Mutations in a minibinder directed at a nematode galectin

The target was a galectin from Caenorhabditis bovis.

Target sequence: MADGDEFIITAKLFEQNQLSRARALFELYSSSGAIILHFRHDFETPSQKKKIVLNSWSVWGWGNELHHASPFKPGQHVKIHVKKLGDIYEITLTDGVVLTFPHRFSDTQNPTSFYYLGDWTFSKIQMICAKRNSESE

Starting minibinder: MSNALRIHYDADTGAFDIDMDEDFPGTMTVEIIFEDDGITIRVTADEPVDVTVESDDGRVSVEVEQ

Predicted starting complex, target first:
């Protein structure tokens, strides 16, 4: 995933009475196995506040968590749009809320794989590769 | 000269590796569609692209549109 590339998830969150882990997450990995972007929605439960958590992981462990209010609701169909803009990721949520997350790794460590888990069902994942070079001989 | 797109799906972990030639002169969209009986990978591009998909298990179908 290079600058200008987009990663889009279309999914449905579980209903409140269907929760198992009470969280829904995806992760973008580098080829070295680092987690470039960990995106997690935590469902509201008696022991857990509803929130979005963003983080990264390397051989040194988890980085600093960023917390945001989550606009998602149980049973909602959601679309999450990630765009790589140089040294940040712009994350647009279904309701138009925009979050940012820093690229915490070198310019050569970019997302090459993804993983997902938790109380949602994916219907589609899209990767849109922006035009890189306009000339060749 | 066609640019290469390589997709590897690991059914045991559910991970996708998507690697595209950085010199691709156009735009490209890779869609992964989850179905009850398998996965459809649809590639749409405005320039010629060579697509290679590797899977160690499961039903993966590939569609290429230009």
């Amino acid at each position: 995933m290079a600058d200008g590339d987009e990663f889009i998830i279309t999914a449905k969150l579980f209903e409140q009475n269907q929760l198992s882990r009470a969280r829904a997450l995806f992760e973008l990995y580098s080829s070295s196995g680092a987690i470039i972007l960990h995106f997690r929605h935590d469902f509201e439960t008696p022991s857990q506040k509803k929130k979005i958590v963003l983080n990264s992981w390397s051989v040194w462990g988890w980085g600093n968590e960023l917390h945001h209010a989550s606009p998602f609701k149980p049973g909602q169909h959601v679309k999450i749009h990630v765009k790589k803009l140089g040294d940040i990721y712009e994350i647009t949520l279904t309701d138009g809320v925009v979050l940012t997350f820093p690229h915490r790794f070198s310019d050569t460590q970019n997302p090459t794989s993804f993983y997902y888990l938790g109380d949602w069902t994916f219907s589609k994942i899209q990767m849109i590769c922006a035009k890189r070079n306009s000339e060749s001989e | 000269m066609s640019n290469a797109l390589r997709i590897h799906y690991d059914a045991d972990t559910g991970a996708f590796d998507i690697d595209m030639d950085e010199d691709f002169p156009g735009t490209m969209t890779v869609e992964i569609i989850f179905e009850d009986d398998g996965i459809t990978i649809r590639v749409t591009a405005d320039e010629p692209v060579d697509v290679t998909v590797e899977s160690d298990d499961g039903r993966v179908s590939v569609e290429v549109e230009q």

All structures and effects on binding described here came from computation, and none was measured.

1. The mutant I18L+F24Y+E31S was predicted to be harmless but no improvement, so the starting design remained the incumbent, the best design so far. Binder L18 kept the backbone hydrogen bond to target T112 but stopped touching M127. S31 still bonded to target Q126 while giving up the salt bridge to K124, and binder Y24 made no lasting contact. Neither lost interaction appeared essential in this combination.

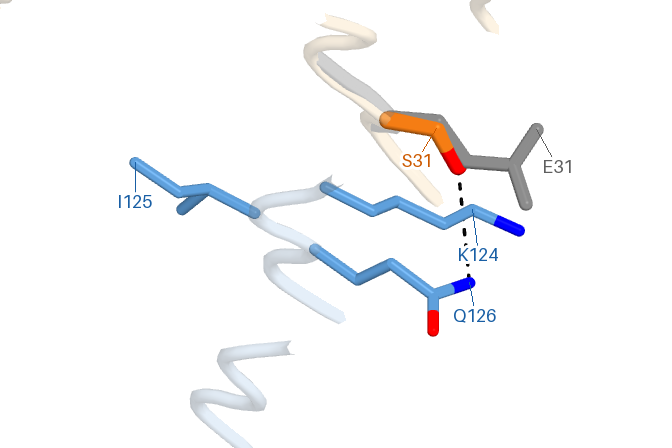
E31S is shown beside target K124, I125 and Q126, with the old side chain gray, the new one orange and target residues blue. In every panel, a dashed line is a polar contact in that particular model; the text counts only contacts that most of the models share.

2. F16Y+T27E+V30L ranked lower and was discarded. In the incumbent, binder F16 lay against target F114, binder T27 touched target K131, and binder V30 paired its backbone with target M127. The mutant could not be placed reliably on the target. A hydroxyl at position 16 may have suited its apolar surroundings poorly, but no new contacts were available to support this.

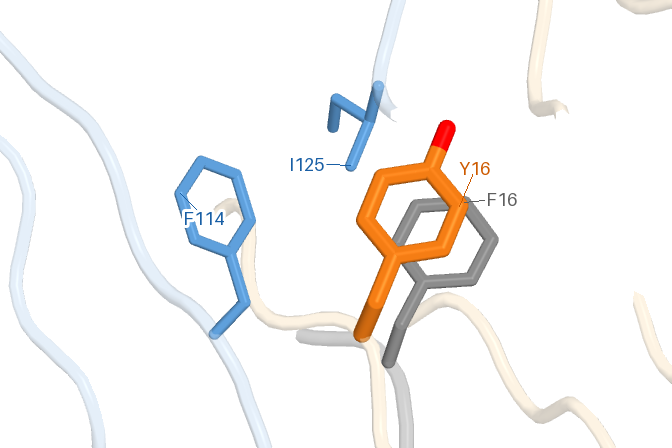
F16Y is shown with target F114 and I125.

3. F24W+G26P+M28I came out behind in the prediction and was dropped. Binder F24 and G26 had only grazed the target loop from A130 to R132, while binder M28 shared a backbone hydrogen bond with target C129. Proline could have restricted a loop that glycine left flexible, although the mutant's position was too uncertain to reveal a cause.

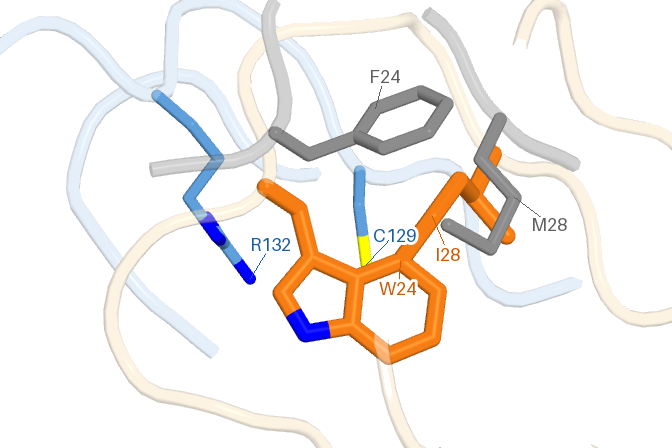
M28I and F24W appear with target C129 and R132.

4. D17E+D23E+E31L was predicted to bind worse, and the incumbent stayed. Binder D17 had hydrogen-bonded to target S113, and binder E31 to target Q126 alongside its salt bridge with K124. Binder D23 had no stable partner. No dependable complex emerged for the mutant. Leucine can make neither polar contact of E31, and the longer glutamate at 17 may have fitted target S113 less well.

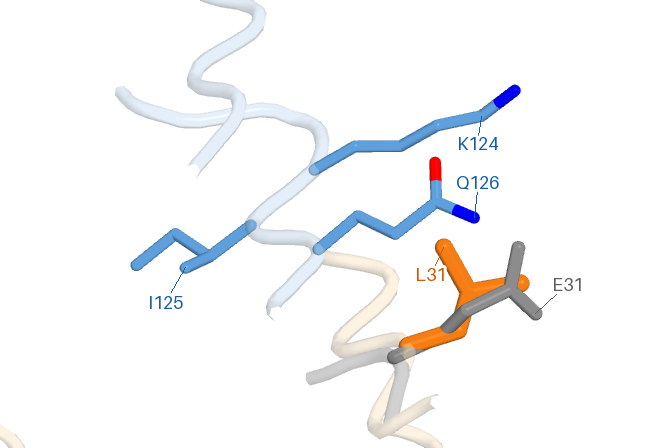
E31L is drawn beside target K124, I125 and Q126.

5. G14H+A15R ranked far higher and became the incumbent. The original glycine and alanine had scarcely reached target F114. Binder H14 now rested against target Y116 and hydrogen-bonded to its backbone through both main chain and side chain, while binder R15 bonded to target S113. Binder F16 and I33 also gained packing against target I125 and K124, respectively. The pair probably extended and secured the pairing between binder and target strands, though their separate contributions were unresolved.

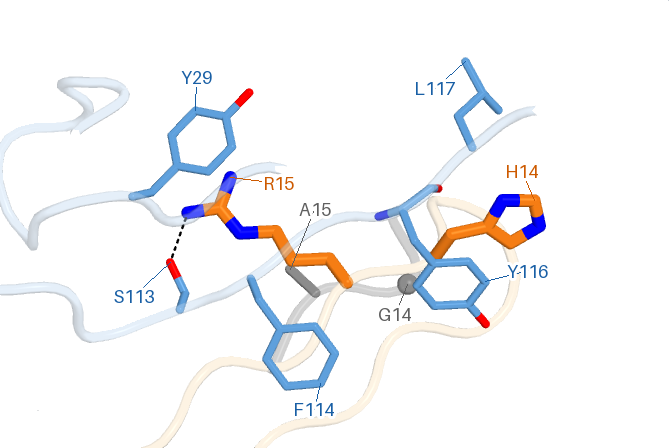
G14H and A15R are shown with target Y29, S113, F114, Y116 and L117.

6. T13S+I32F came out level with the new incumbent and was not retained. Binder position 13 remained at the fringe of target Y115. Binder F32 preserved the backbone bond to target I125 and added packing against I125 and M127. The larger hydrophobic group was thus accommodated, but the extra contact brought the mutant no predicted advantage.

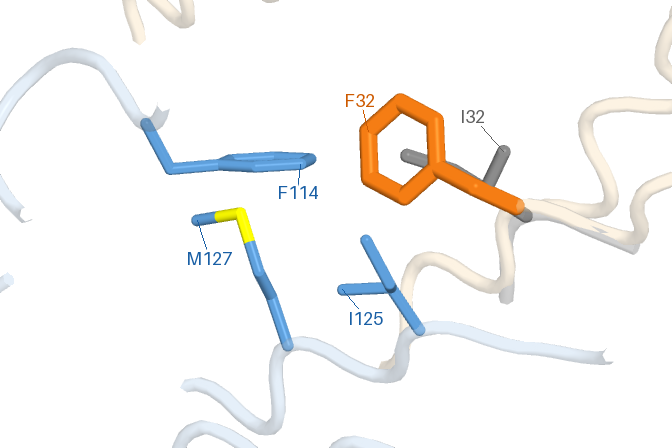
I32F appears with target F114, I125 and M127.

7. N3V+I18F+M28I was predicted to be neutral, leaving the incumbent in place. Binder position 3 stayed out of the interface. F18 reproduced the isoleucine's backbone bond to target T112 and its packing against M127, and binder I28 kept the backbone bond to target C129. Backbone pairing can survive a change of side chain, which may explain this tolerance.

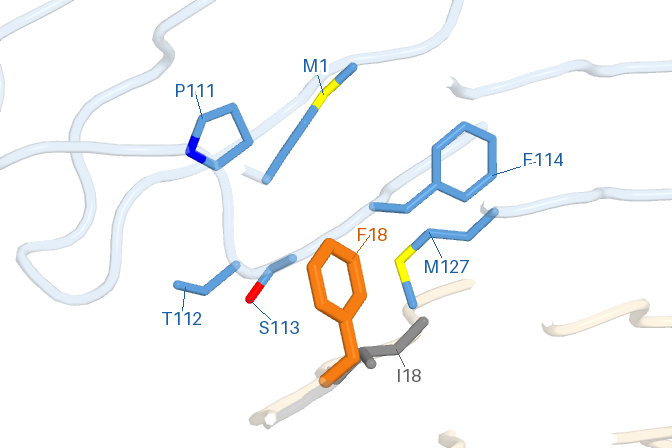
I18F is shown among target M1, P111, T112, S113, F114 and M127.

8. I18F+M20E+F24Q was predicted to bind better, and all three mutations were carried forward. Binder F18 reached target F7 as well as M127. Binder E20 stayed against target C129 and bonded to the backbone of M1, despite lying near the like charge of target D5. Where F24 had only brushed target R132, Q24 paired backbones with it and packed along C129, K131 and R132. Neighbouring binder D23 gained hydrogen bonds to target S134. Since I18F had brought no gain in mutant 7, closer engagement of the target loop was a plausible explanation, although no mutation was isolated.

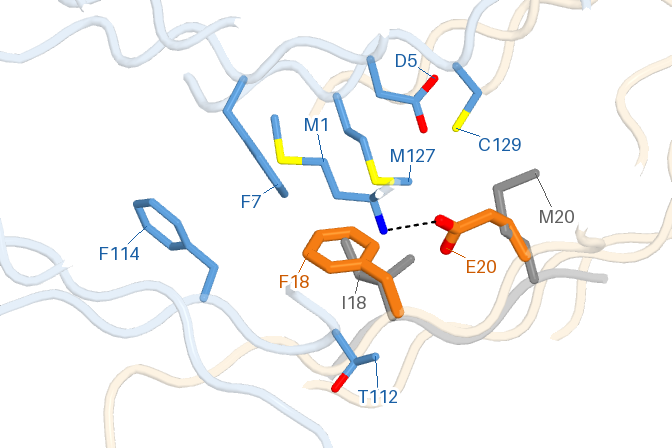
I18F and M20E are drawn with target M1, D5, F7, T112, F114, M127 and C129.

9. D17E+E22V+F34E fell far behind in the prediction and was rejected. Binder F34 had covered target Y116 and the stretch from F122 to I125, whereas E34 touched only F122 and S123. Binder positions 17 and 22 exchanged hydrogen bonds for simple packing against target S113 and R132, respectively. Placing a carboxylate on a largely hydrophobic patch was probably costly, and the lost bonds may have added to the penalty.

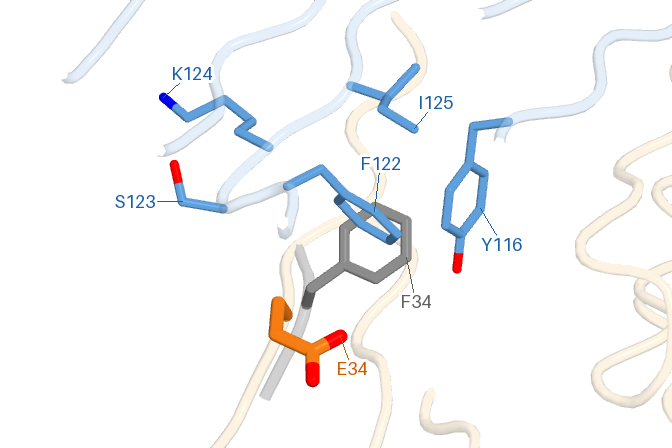
F34E is shown beside target Y116, F122, S123, K124 and I125.

10. D17A+P25D was predicted to be harmful and was set aside. Alanine could not form the side-chain hydrogen bond from binder D17 to target S113, while binder position 25 remained marginal, near target K131. Packing was also redistributed, with binder M28, V30 and F34 losing contacts as F16 and F18 gained them. The missing bond was a reasonable suspect, as was the removal of a loop-stiffening proline.

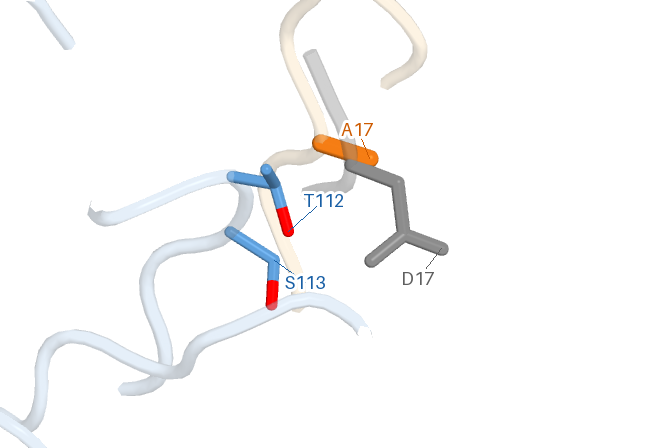
D17A appears with target T112 and S113.

11. With D17I+Q24P the design ranked far lower, and the incumbent was kept. Binder I17 touched target S113 without bonding to it. P24 barely reached target R132, having lost the backbone bond and the packing that Q24 supplied. Proline lacks an amide hydrogen and constrains the main chain, so it may have disrupted this loop contact while the bond at 17 was also absent.

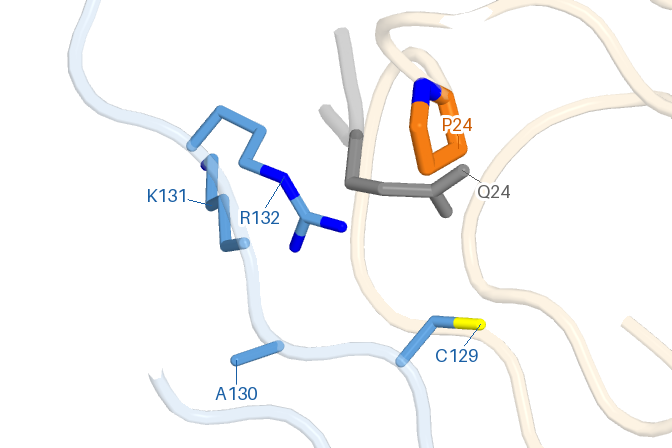
Q24P is drawn with target C129, A130, K131 and R132.

12. Y9W+F18N+T29E was predicted to bind far worse and was discarded. Binder Y9 and T29 had been peripheral, whereas F18 had nestled against target F7 and M127. The mutant had no trustworthy placement. Isoleucine, leucine and phenylalanine had all been tolerated at 18, suggesting that a small polar asparagine was a poor match for this hydrophobic site.

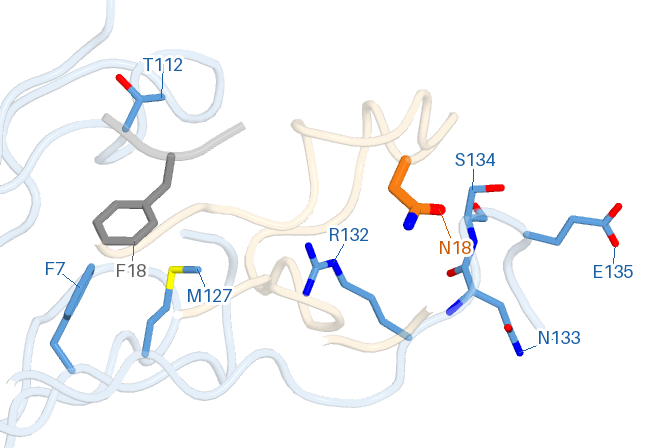
F18N, overlaid on the earlier design's pose, is shown with target F7, T112, M127, R132, N133, S134 and E135.

13. F16L+G26V+F34I came out ahead in the prediction and became the incumbent. Binder L16 kept its backbone bond to target F114 but packed against F7 instead of F114, Y116 and I125. Binder I34 retained target F122, S123 and I125 while releasing Y116 and K124, and binder V26 remained peripheral. The binder's first strand now took part, with L5 and I7 touching target M127 and Y9 bonding to target Y116. Replacing two rings with smaller aliphatic groups may have let that strand approach, outweighing some packing lost at binder positions 24, 28 and 30.

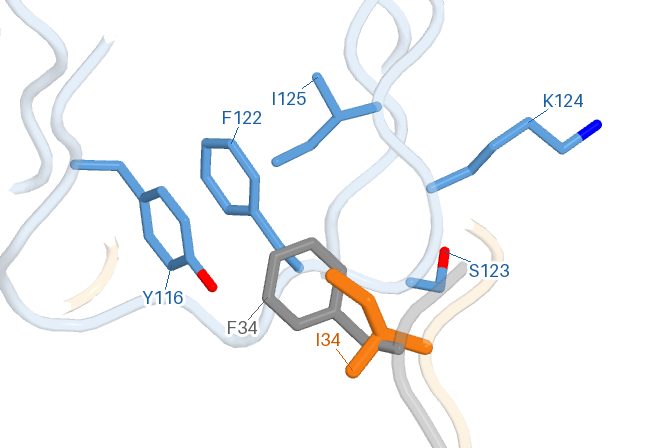
F34I appears beside target Y116, F122, S123, K124 and I125.

14. Y9W+D17S+E20K was predicted to be very harmful and was not adopted. Binder K20 replaced a salt bridge to target R132 with one to target D5, removing an apparent charge repulsion. However, binder W9 touched target Y116 without the tyrosine's hydrogen bond, and neither S17 nor R15 bonded to target S113. Binder L5 and I7 also left target M127. The new ion pair apparently could not offset these losses.

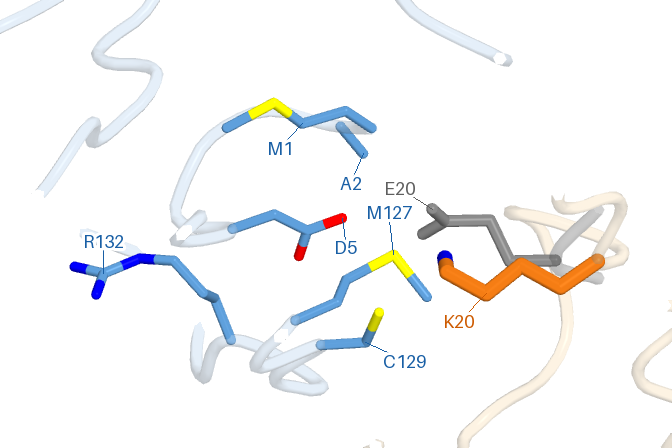
E20K is shown with target M1, A2, D5, M127, C129 and R132.

15. R15K+E20N+I34V ranked far below the incumbent, which was retained. The mutant's binding geometry was unresolved, so only the former contacts offered clues. Asparagine lacked the charge with which binder E20 had paired with target R132, and valine offered less surface to target F122 and I125. Lysine may also have failed to reproduce the bond from binder R15 to target S113.

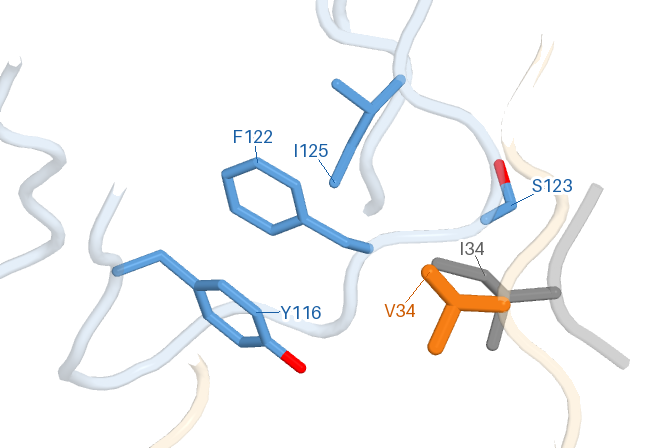
I34V is drawn beside target Y116, F122, S123 and I125.

16. H14M+T29F+I32E came out far behind in the prediction and was dropped. Binder H14 had bonded to target Y116, T29 had rested on target I128, and I32 had paired backbones with target I125. No reliable arrangement was found for the mutant. Methionine could not replace the histidine's side-chain bond, and glutamate at 32 probably put a charge where isoleucine and phenylalanine had suited apolar neighbours.

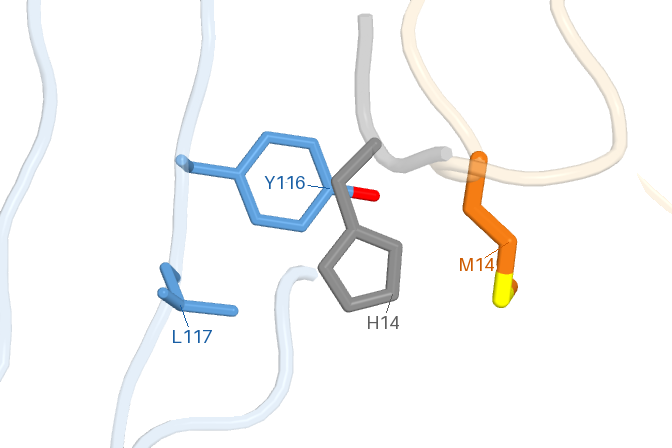
H14M, superimposed on the earlier design's pose, appears with target Y116 and L117.

17. Much worse binding was predicted for H14G+D17I+M28F, and it was rejected. It removed the binder side chains that had bonded to target Y116 and S113, and introduced a ring where the binder paired with target C129. Its own contacts were uncertain, but the result agreed with mutants 5 and 11 in suggesting roles for binder H14 and D17.

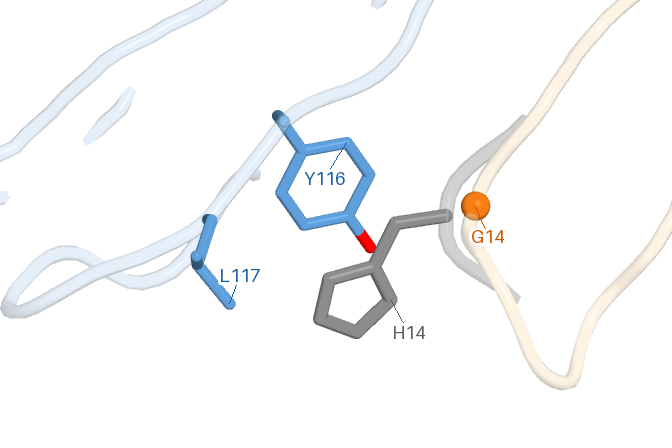
H14G is shown with target Y116 and L117.

18. D17Y+E22Q+V30A ranked far lower and left the incumbent unchanged. Binder E22 and V30 had made backbone-mediated bonds with target R132 and M127, which the new residues could in principle have kept. As the mutant was not placed with confidence, the cause remained open. Tyrosine may have been too bulky beside target S113, or alanine too small to support the binder's third strand.

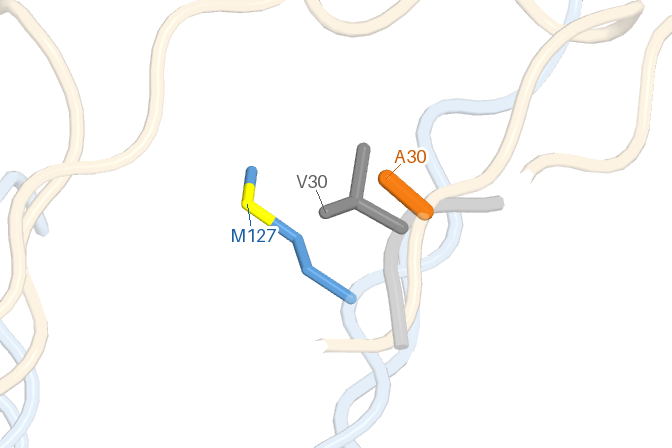
V30A, laid onto the earlier design's pose, is drawn with target M127.

19. H14M+T29E+I34H was predicted to be strongly harmful and was discarded. The binder shifted on the target. Its M14 kept backbone pairing and packing with target Y116 but lacked the histidine's additional bond, and H34 moved from target S123 and I125 toward T121. Binder L5 and I7 lost target M127, and Y9 lost its bond to target Y116. New salt bridges, from binder E29 to target K124 and binder D12 to target R21, apparently did not compensate.

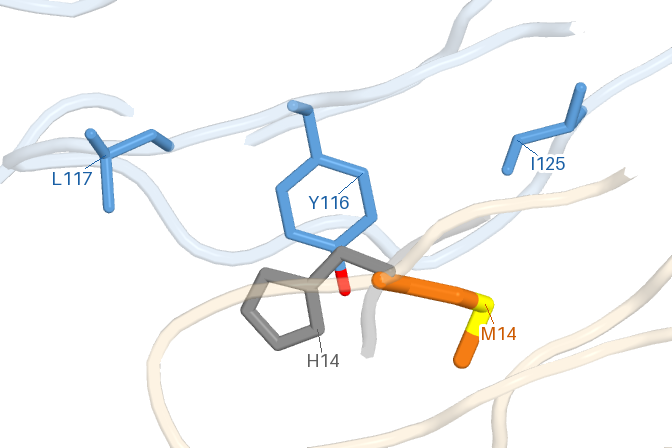
H14M appears beside target Y116, L117 and I125.

The best design overall was mutant 13, which carried G14H+A15R+F16L+I18F+M20E+F24Q+G26V+F34I relative to the start. It ranked far higher than the starting design, and its interface was predicted with confidence.

Final sequence: MSNALRIHYDADTHRLDFDEDEDQPVTMTVEIIIEDDGITIRVTADEPVDVTVESDDGRVSVEVEQ

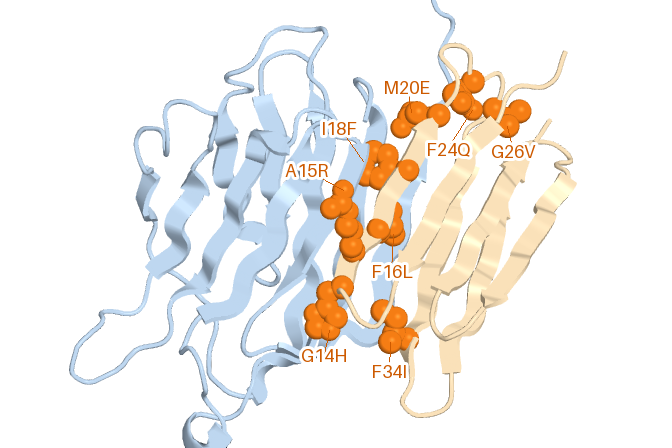
The whole final complex is shown with the target pale blue, the binder pale orange and the side chains that differ from the start as orange spheres.

Taken together, the predictions favored a binder that paired backbones with two target strands: binder positions 14, 16 and 18 with target Y116, F114 and T112, and positions 28, 30, 32 and 34 with target C129, M127, I125 and S123. They favored hydrophobic side chains at binder 16, 18, 32 and 34, near target F7, F122, I125 and M127, with leucine at 16 and isoleucine at 34 possibly leaving room for binder L5, I7 and Y9. The preferred polar groups were histidine at 14 for target Y116, arginine at 15 and aspartate at 17 for target S113, and glutamate at 20 and glutamine at 24 around target R132.

Because mutations always came in groups, these preferences remained inferences. The predictions disfavored mutants that replaced binder H14 or D17, put polar or charged groups at 18, 32 or 34, replaced the acquired E20, or introduced proline at 24 or 26, and new salt bridges did not rescue mutants that had lost established hydrogen bonds and packing.